Tuning a minibinder against a RimI-like acetylase

The target is a RimI-like enzyme from Pseudomonadota, annotated as a ribosomal protein S18 acetylase.

Target sequence: MTDLARPYRDTDREDCLRLFDSNSPTYFDQTERPDYEAFLDDGWPYQVIERDGRVVACGGHAIEPDGSASLCWGMVDGSLHRQGVGDALTRARIVAARAAGAKAIRLDTSQLTTGFYERYGFVVQSVIPNGYAPGKDRCEMRLEL

The starting binder, 63 residues long: MYFRWGSRVSRRRVVEAIRRFAERGEEVEDPELRAYVIVYLKHRAERGKNQEYFKRVLERFLQ

Predicted starting complex, target first:
């Protein structure tokens, strides 16, 4: 079984929190953990990628008032060395957003990962210097569908 | 490939506005926040826990 995304289940919650923690403090701050916990509990569309019975990536979306999909809480196991999981997650999110009828996809990420998303046609819309933390800019990106 | 809650209006602001409306009858004056509240209420009315509660709040909110 290669990297296929499937719908999140409540039994994935612990694994997803482990992924969040493994990506902290590098990509997420622990002060964000309560927001992520609430997101997992609120029933938003979310998908996971499994390897060997463990969740190694996850990501979701929400529909904005303007009909675009905003990507929510995307992450990959911090110990992984392979690029293929991030690609699989991104492609699955684009498919899910189209299936939901979205006319565009937006996301917020740090300057560390904007280059990754540009390969899929996302374009930087705005940058808030230090928008997440000192040295971590908040970059809004958008892909028209 | 790391992204957070991506909406322009924070979940915390939306949830707080809903609580103040539901508990105190406080209307949401900001048009952008109001639009996000409506989207959130519609989502919770159809998905997740406490769907019936959110259906009733949404009905009141749109009246």
């Amino acid at each position: 079984m290669t990297d296929l995304a499937r719908p999140y289940r409540d039994t994935d919650r612990e694994d997803c929190l482990r992924l969040f923690d493994s990506n902290s403090p590098t990509y997420f701050d622990q002060t964000e953990r309560p927001d992520y916990e609430a997101f997992l509990d609120d029933g938003w569309p979310y998908q996971v990628i499994e390897r060997d019975g463990r969740v190694v990536a996850c990501g979701g979306h929400a529909i904005e008032p303007d009909g675009s999909a905003s990507l929510c809480w995307g992450m990959v196991d911090g110990s992984l060395h392979r690029q293929g999981v991030g690609d699989a997650l991104t492609r699955a999110r684009i498919v899910a957003a189209r299936a939901a009828g979205a006319k565009a996809i937006r996301l917020d990420t740090s300057q560390l990962t904007t280059g990754f998303y540009e390969r899929y046609g996302f374009v930087v819309q705005s940058v808030i210097p230090n928008g997440y933390a000192p040295g971590k800019d908040r970059c809004e990106m958008r892909l028209e569908l | 490939m790391y992204f957070r809650w991506g909406s322009r209006v924070s979940r915390r602001r939306v949830v707080e506005a809903i609580r103040r409306f539901a508990e105190r009858g406080e209307e949401v004056e900001d048009p952008e926040l109001r639009a996000y509240v409506i989207v959130y209420l519609k989502h919770r009315a159809e998905r997740g826990k406490n769907q019936e509660y959110f259906k009733r709040v949404l009905e009141r909110f749109l009246q």

The site on the target combines strand residues Leu71 to Val76, a helix bearing the acidic Asp35 and Asp42, and a neighbouring surface formed by Trp44, Glu64 and Pro65. The binder lays its N-terminal loop along the strand and brings two helices up to the rest. Every structure and outcome here is a computed prediction, untested by experiment. Each step makes one mutation in the template, the best binder so far.

Is Ser7→His favourable or unfavourable for binding? Neither; the prediction looks neutral. In the binder's N-terminal loop, Ser7 hydrogen-bonds to the target's Glu64, whereas histidine only brushes Glu64 and Ser70. A few other contacts along the loop also fade. The serine's bond appears dispensable, but histidine offers no advantage, so the template stays.

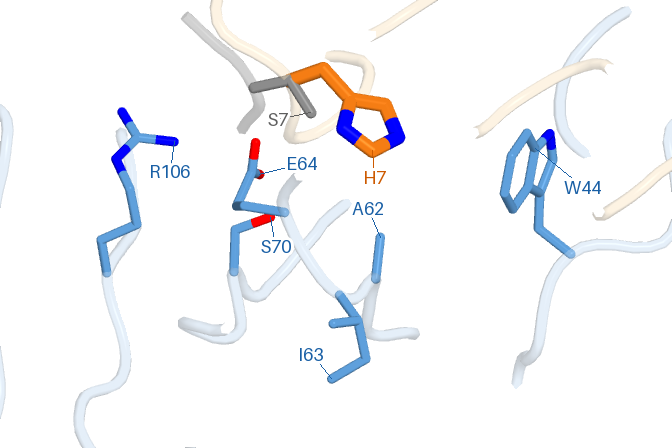
Ser7→His near the target's Glu64 and Ser70, with the old side chain gray, the new one orange and target residues blue. Only one of the repeated predictions is pictured each time, with dashes for its possible hydrogen bonds; the text goes by what most predictions agree on, which may be fewer bonds.

Is Tyr36→Val an upgrade? No, it is a predicted downgrade. From the binder's second helix, Tyr36 rests against the target's Glu64 and Pro65 and hydrogen-bonds to Glu64. With valine, the binder cannot be placed reliably. A short side chain without a hydroxyl probably can do neither job.

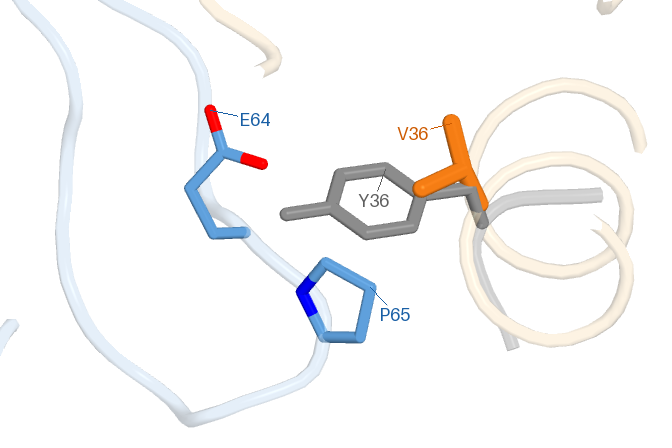
Tyr36→Val beside the target's Glu64 and Pro65.

Does the Arg47→His variant lose affinity for the target? No, predicted affinity is about preserved. In this template, the binder's loop residue Arg47 merely grazes the target's Asp42, Gly43 and Pro45, and histidine skims the first two. There seems little to lose here, although some contacts of binder residues Tyr2 and Phe3 drop away. Arginine stays.

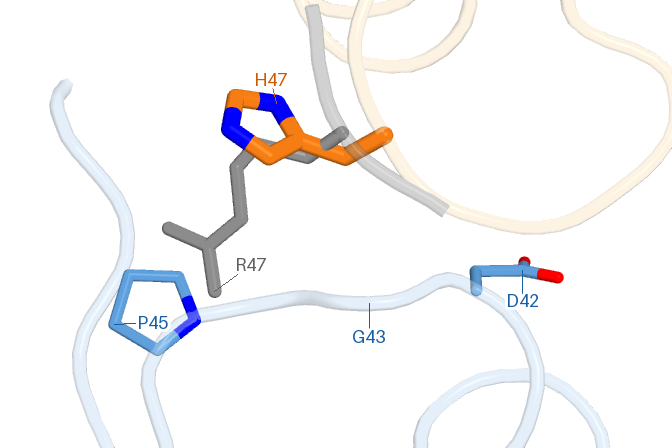
Arg47→His near the target's Asp42, Gly43 and Pro45.

How does Arg11→Leu change binding? It erodes predicted binding. Arg11, in the binder's first helix, forms a salt bridge with the target's Asp42. Leucine has no charge to offer that carboxylate, which may be why the variant finds no convincing position on the target.

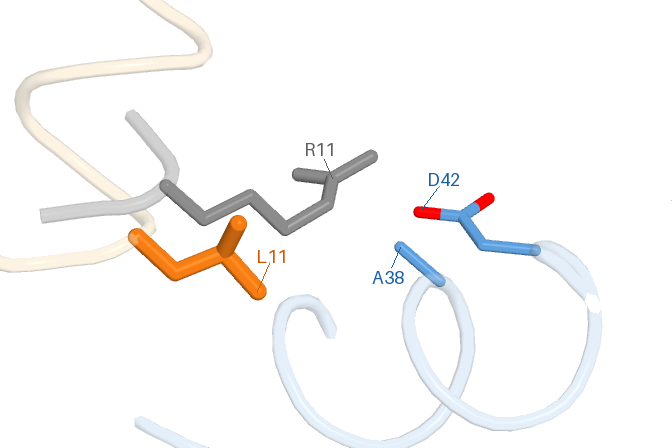
Arg11→Leu beside the target's Ala38 and Asp42.

Weaker or stronger: the binder with Arg44→Ser? Weaker, by prediction. The binder's Arg44 reaches from the second helix to lie against the same Asp42 and form another salt bridge. Serine is short and neutral, and the modelled complex becomes uncertain. One arginine at this aspartate apparently cannot cover for the other.

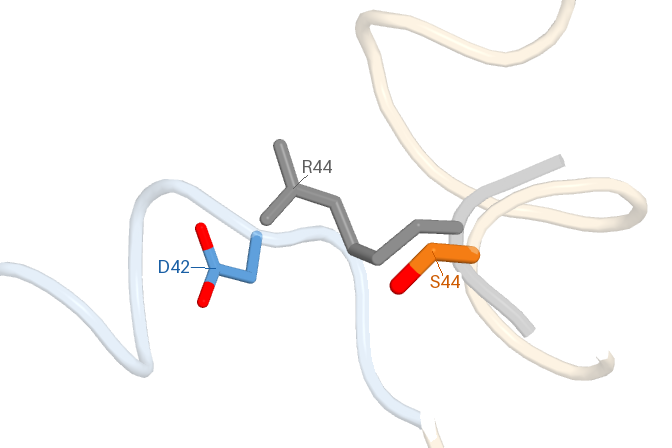
Arg44→Ser beside the target's Asp42.

Is Arg11→Glu favourable or unfavourable? It is computed to be unfavourable, with no dependable binding arrangement. Glutamate would put a negative charge where arginine pairs with the target's Asp42. Repulsion may contribute, but neutral leucine also does worse, so the simplest shared explanation is the missing salt bridge.

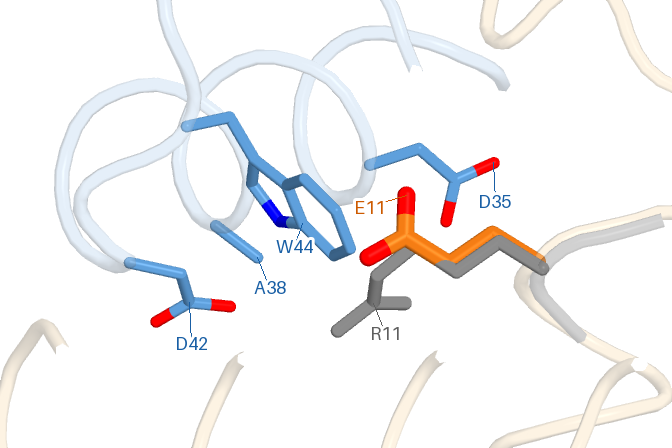
Arg11→Glu with the target's Asp35, Ala38, Asp42 and Trp44.

Is His43→Met an upgrade? Yes, a predicted upgrade. In the binder's second helix, His43 touches the target's Trp44 and hydrogen-bonds to the backbone of Asp42. Methionine gives up that bond and nestles against both residues. Nearby, the binder's Tyr40 now leans on Asp42, and its Arg47 on Pro45. A flexible, nonpolar side chain may let this whole patch fit more snugly. Met43 enters the template.

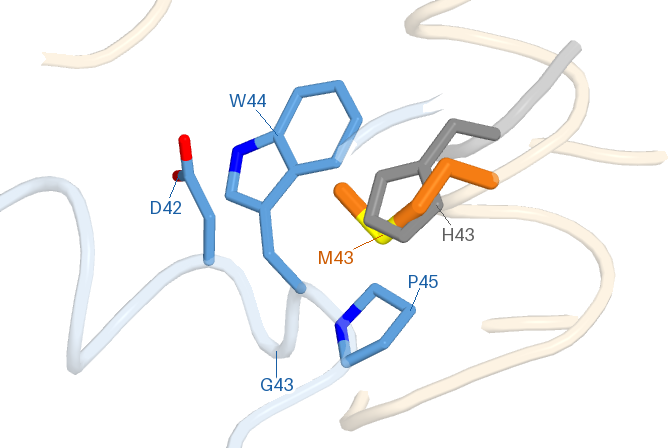
His43→Met with the target's Asp42, Gly43, Trp44 and Pro45.

Does the Arg47→Lys variant lose affinity? Yes, affinity is expected to fall. In the new template, Arg47 hydrogen-bonds to the backbone of the target's Gly43 and lies against Pro45. Lysine keeps the charge but hardly reaches either, and added contacts at the binder's Met1 do not compensate. Arginine's longer reach and broad guanidinium group seem to matter more than charge alone.

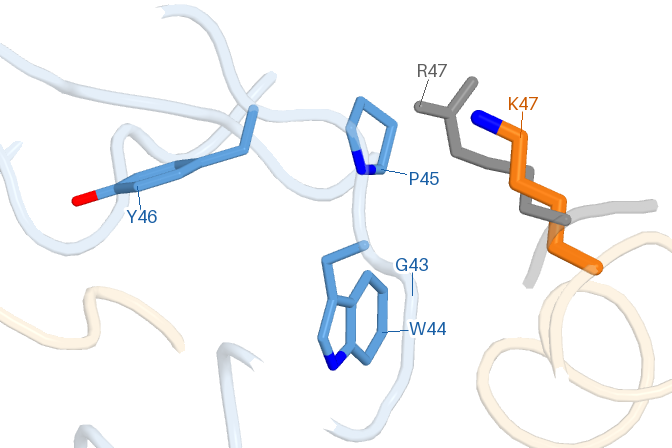
Arg47→Lys near the target's Gly43 and Pro45.

What does Phe3→Met do to binding? It leaves predicted binding about as it is. Phe3, in the binder's N-terminal loop, lies along the target's strand from Leu71 to Gly74. Methionine keeps Leu71 and Cys72, extends to Arg93, Leu107 and Tyr117, and makes a backbone hydrogen bond with Trp73. The ring evidently is not required, but this different set of packing partners brings no gain, so Phe3 remains.

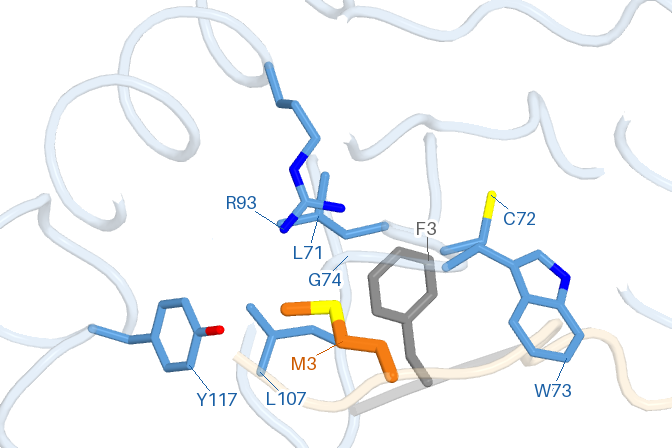
Phe3→Met among the target's Leu71 to Gly74, Arg93, Leu107 and Tyr117.

Weaker or stronger: the binder with Tyr40→Leu? Much weaker, in the prediction. Tyr40, on the binder's second helix, hydrogen-bonds to the target's Asp42 while fitting against both it and Trp44. The leucine variant has no trustworthy placement. Ring and hydroxyl disappear together, so we cannot say which is missed more.

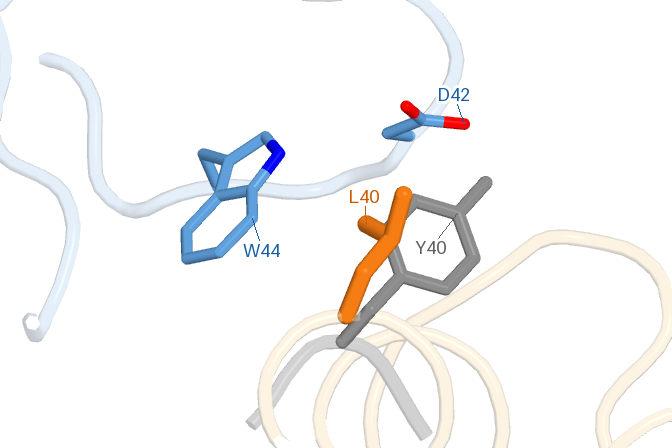
Tyr40→Leu beside the target's Asp42 and Trp44.

Is Ala35→Val favourable or unfavourable? Strongly unfavourable, as modelled. The binder's Ala35 sits in the second helix, directly against the target's Pro65. With valine, no credible complex emerges. There may be room for little more than a methyl group, and valine's branch near the backbone also suits a helix less well.

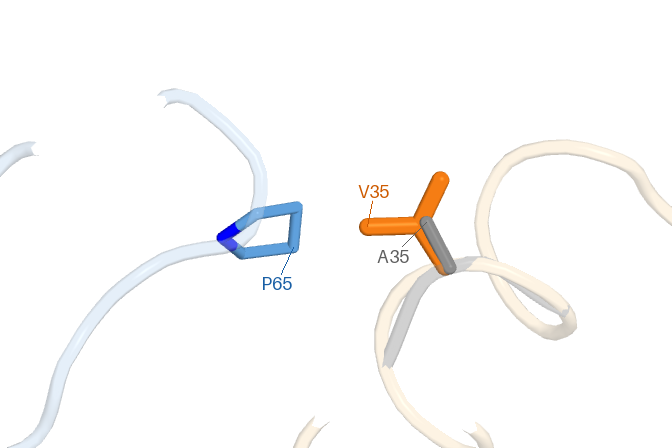
Ala35→Val by the target's Pro65, with the variant laid onto the earlier design's pose.

Is Arg47→Leu an upgrade? No, it is predicted to be a large downgrade. Leucine cannot make arginine's hydrogen bond to the target's Gly43, only grazes that residue, and loses Pro45. Farther off, the binder's Tyr2 and Arg4 also shed contacts. Since histidine was tolerated when Arg47 was only loosely engaged, this position seems to have become important with the arrival of Met43.

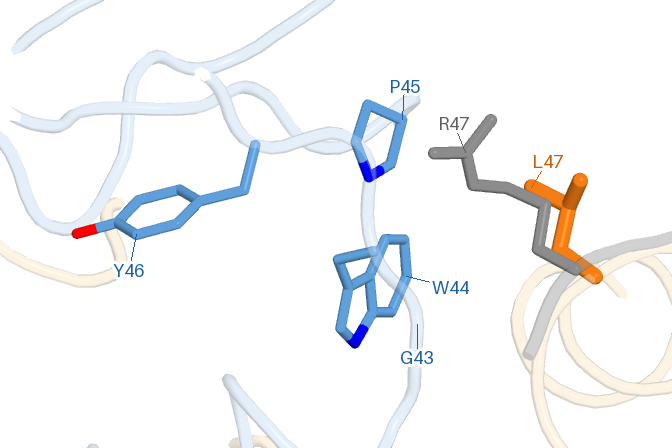
Arg47→Leu near the target's Gly43 and Pro45.

Does the Ala35→Ile variant lose affinity? Yes, the computed loss is large. Isoleucine replaces the methyl group facing the target's Pro65 with a still bigger branched side chain, and the binder's position is again unresolved. Taken with valine, this suggests that added hydrophobic bulk is unwelcome at so close a contact.

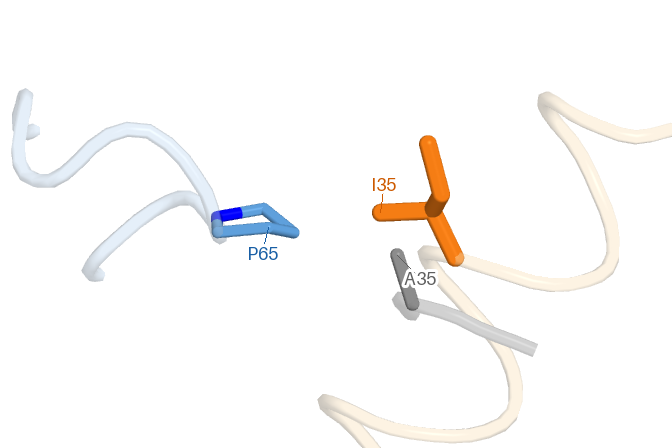
Ala35→Ile beside the target's Pro65.

How does Met1→Phe affect binding? Predicted binding is essentially unchanged. At the binder's N-terminus, Met1 tucks against the target's Val76 and Phe116, whereas phenylalanine finds no lasting partner. The contacts do not explain why that loss costs so little. The template keeps methionine.

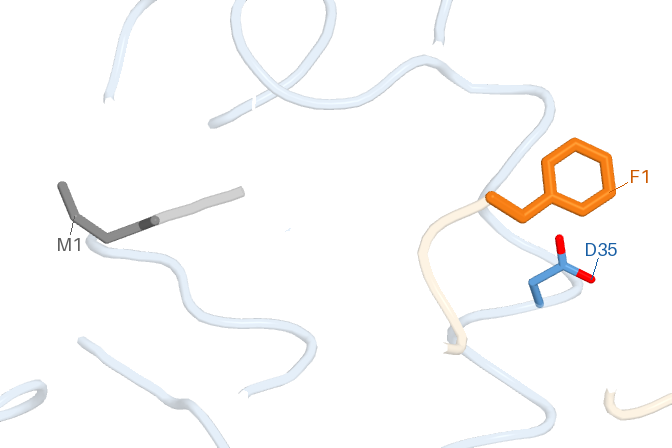
Met1→Phe with the target's Asp35, the old binder laid onto the new pose.

Weaker or stronger: the binder with Phe3→Gln? Stronger, according to the prediction. Like phenylalanine, glutamine lies against the target's Leu71 and Cys72. It also hydrogen-bonds to Arg93, Tyr117 and the backbone of Gly74, while its own backbone pairs with Trp73. The binder's Met1 gains backbone bonds to the target's Thr109 and Thr113. Methionine at position 3 reached Arg93 and Tyr117 too, without benefit, so the likely advantage is an amide that satisfies their polar groups. Gln3 is carried forward.

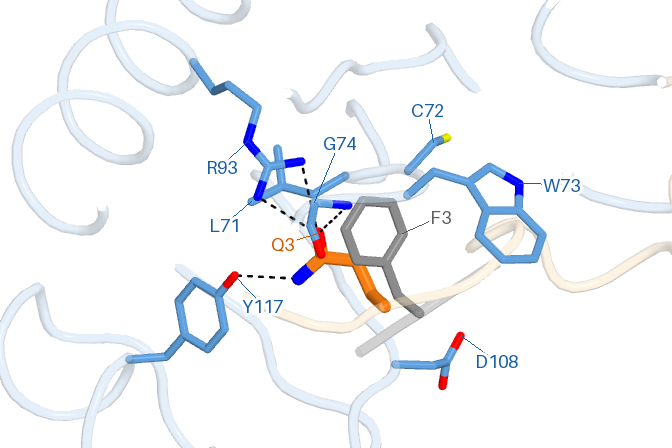
Phe3→Gln among the target's Leu71 to Gly74, Arg93 and Tyr117.

Is Ser7→Trp favourable or unfavourable? Strongly favourable, as computed. Serine offers a hydrogen bond to the target's Glu64. Tryptophan instead spreads across Trp44, Ala62 and Glu64 and hydrogen-bonds to the backbone of Ile63. Its broad indole seems to fill a space that serine leaves open and that the smaller histidine, tried on the starting binder, did not fill. Trp7 joins the template.

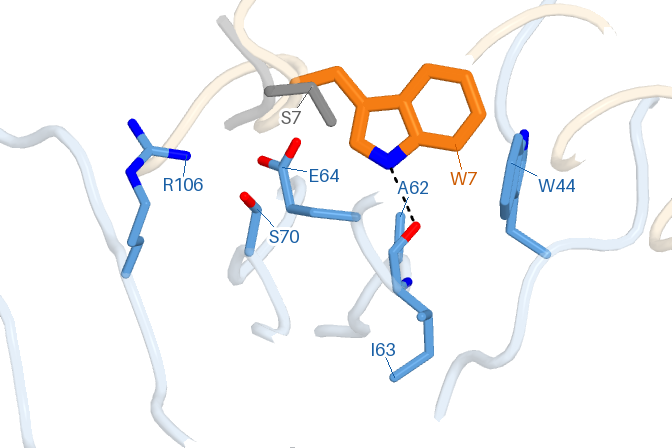
Ser7→Trp among the target's Trp44, Ala62, Ile63 and Glu64.

Is Tyr36→Trp an upgrade? No, a downgrade is predicted. Tryptophan still covers the target's Glu64 and Pro65 but loses tyrosine's hydrogen bond to Glu64. Elsewhere, the binder's Arg4 loses its backbone pairing with the target's Trp73, and its Trp5 exchanges some packing partners. Neither valine nor tryptophan matches tyrosine, which points to the value of a ring with a well-placed hydroxyl.

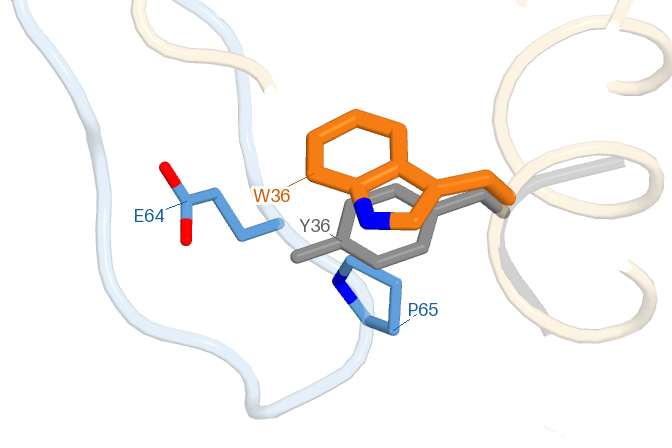
Tyr36→Trp beside the target's Glu64 and Pro65.

Does the Met43→Trp variant lose affinity? Yes, predicted affinity drops sharply. Methionine fits against the target's Asp42 and Trp44. Tryptophan keeps Trp44 but leaves Asp42 for Gly43 and Pro45, hydrogen-bonding to the Gly43 backbone. Although the binder's N-terminal loop picks up contacts, its Tyr40 no longer presses against Asp42, and its Arg11 loses touch with Ala38. The rigid, bulky ring probably disturbs the fit around Asp42, outweighing its new contacts.

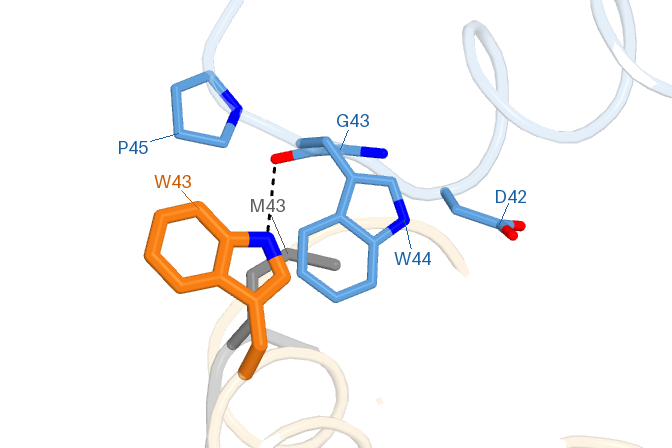
Met43→Trp with the target's Asp42, Gly43, Trp44 and Pro45.

How does Arg12→Ala change binding? It makes little predicted difference. Arg12, in the binder's first helix, forms a salt bridge with the target's Asp35, and alanine makes no consistent contact. This ion pair seems to contribute far less than those at Asp42, perhaps because water competes well for it. The template keeps Arg12.

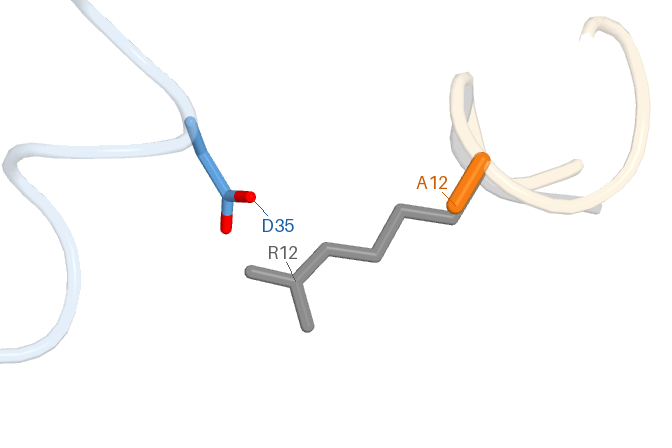
Arg12→Ala beside the target's Asp35.

The best design overall carries His43→Met, Phe3→Gln and Ser7→Trp. It is predicted to bind far better than the starting binder, with a confidently modelled interface.

Its sequence: MYQRWGWRVSRRRVVEAIRRFAERGEEVEDPELRAYVIVYLKMRAERGKNQEYFKRVLERFLQ

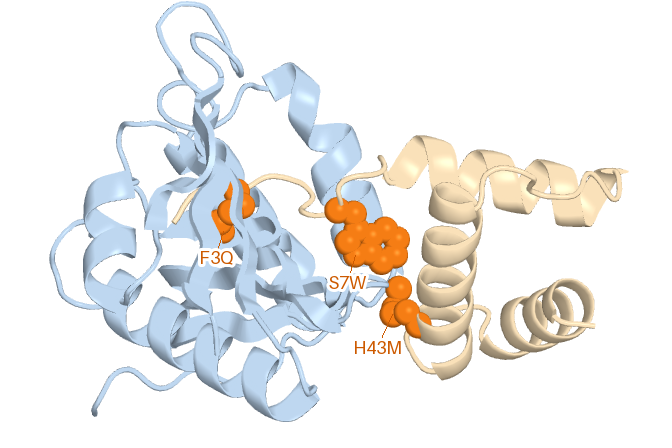
The final complex, with the target pale blue, the binder pale orange and the side chains that differ from the start as orange spheres.

What, then, does this target want from a binder? Along its strand, the predictions favour an extended loop with backbone pairing to Trp73, a polar amide at binder position 3 for Arg93 and Tyr117, and a large aromatic at position 7 against Trp44 and Ala62. The binder's Tyr2, Arg4 and Trp5 also make extensive contacts, though no step tests them.

Around the target's Asp42 and Trp44, they favour arginines at binder positions 11 and 44, tyrosine at 40 and a flexible methionine at 43, with Arg47 then reaching the target's Gly43 and Pro45. Facing Glu64 and Pro65, they favour tyrosine at 36 and a small alanine at 35. Binder positions 1 and 12 each tolerate the one replacement tried. The changes to avoid, on these predictions, are removing a positive charge from beside Asp42, replacing either interface tyrosine of the second helix, shortening Arg47 once it is engaged, and adding bulk at positions 35 or 43.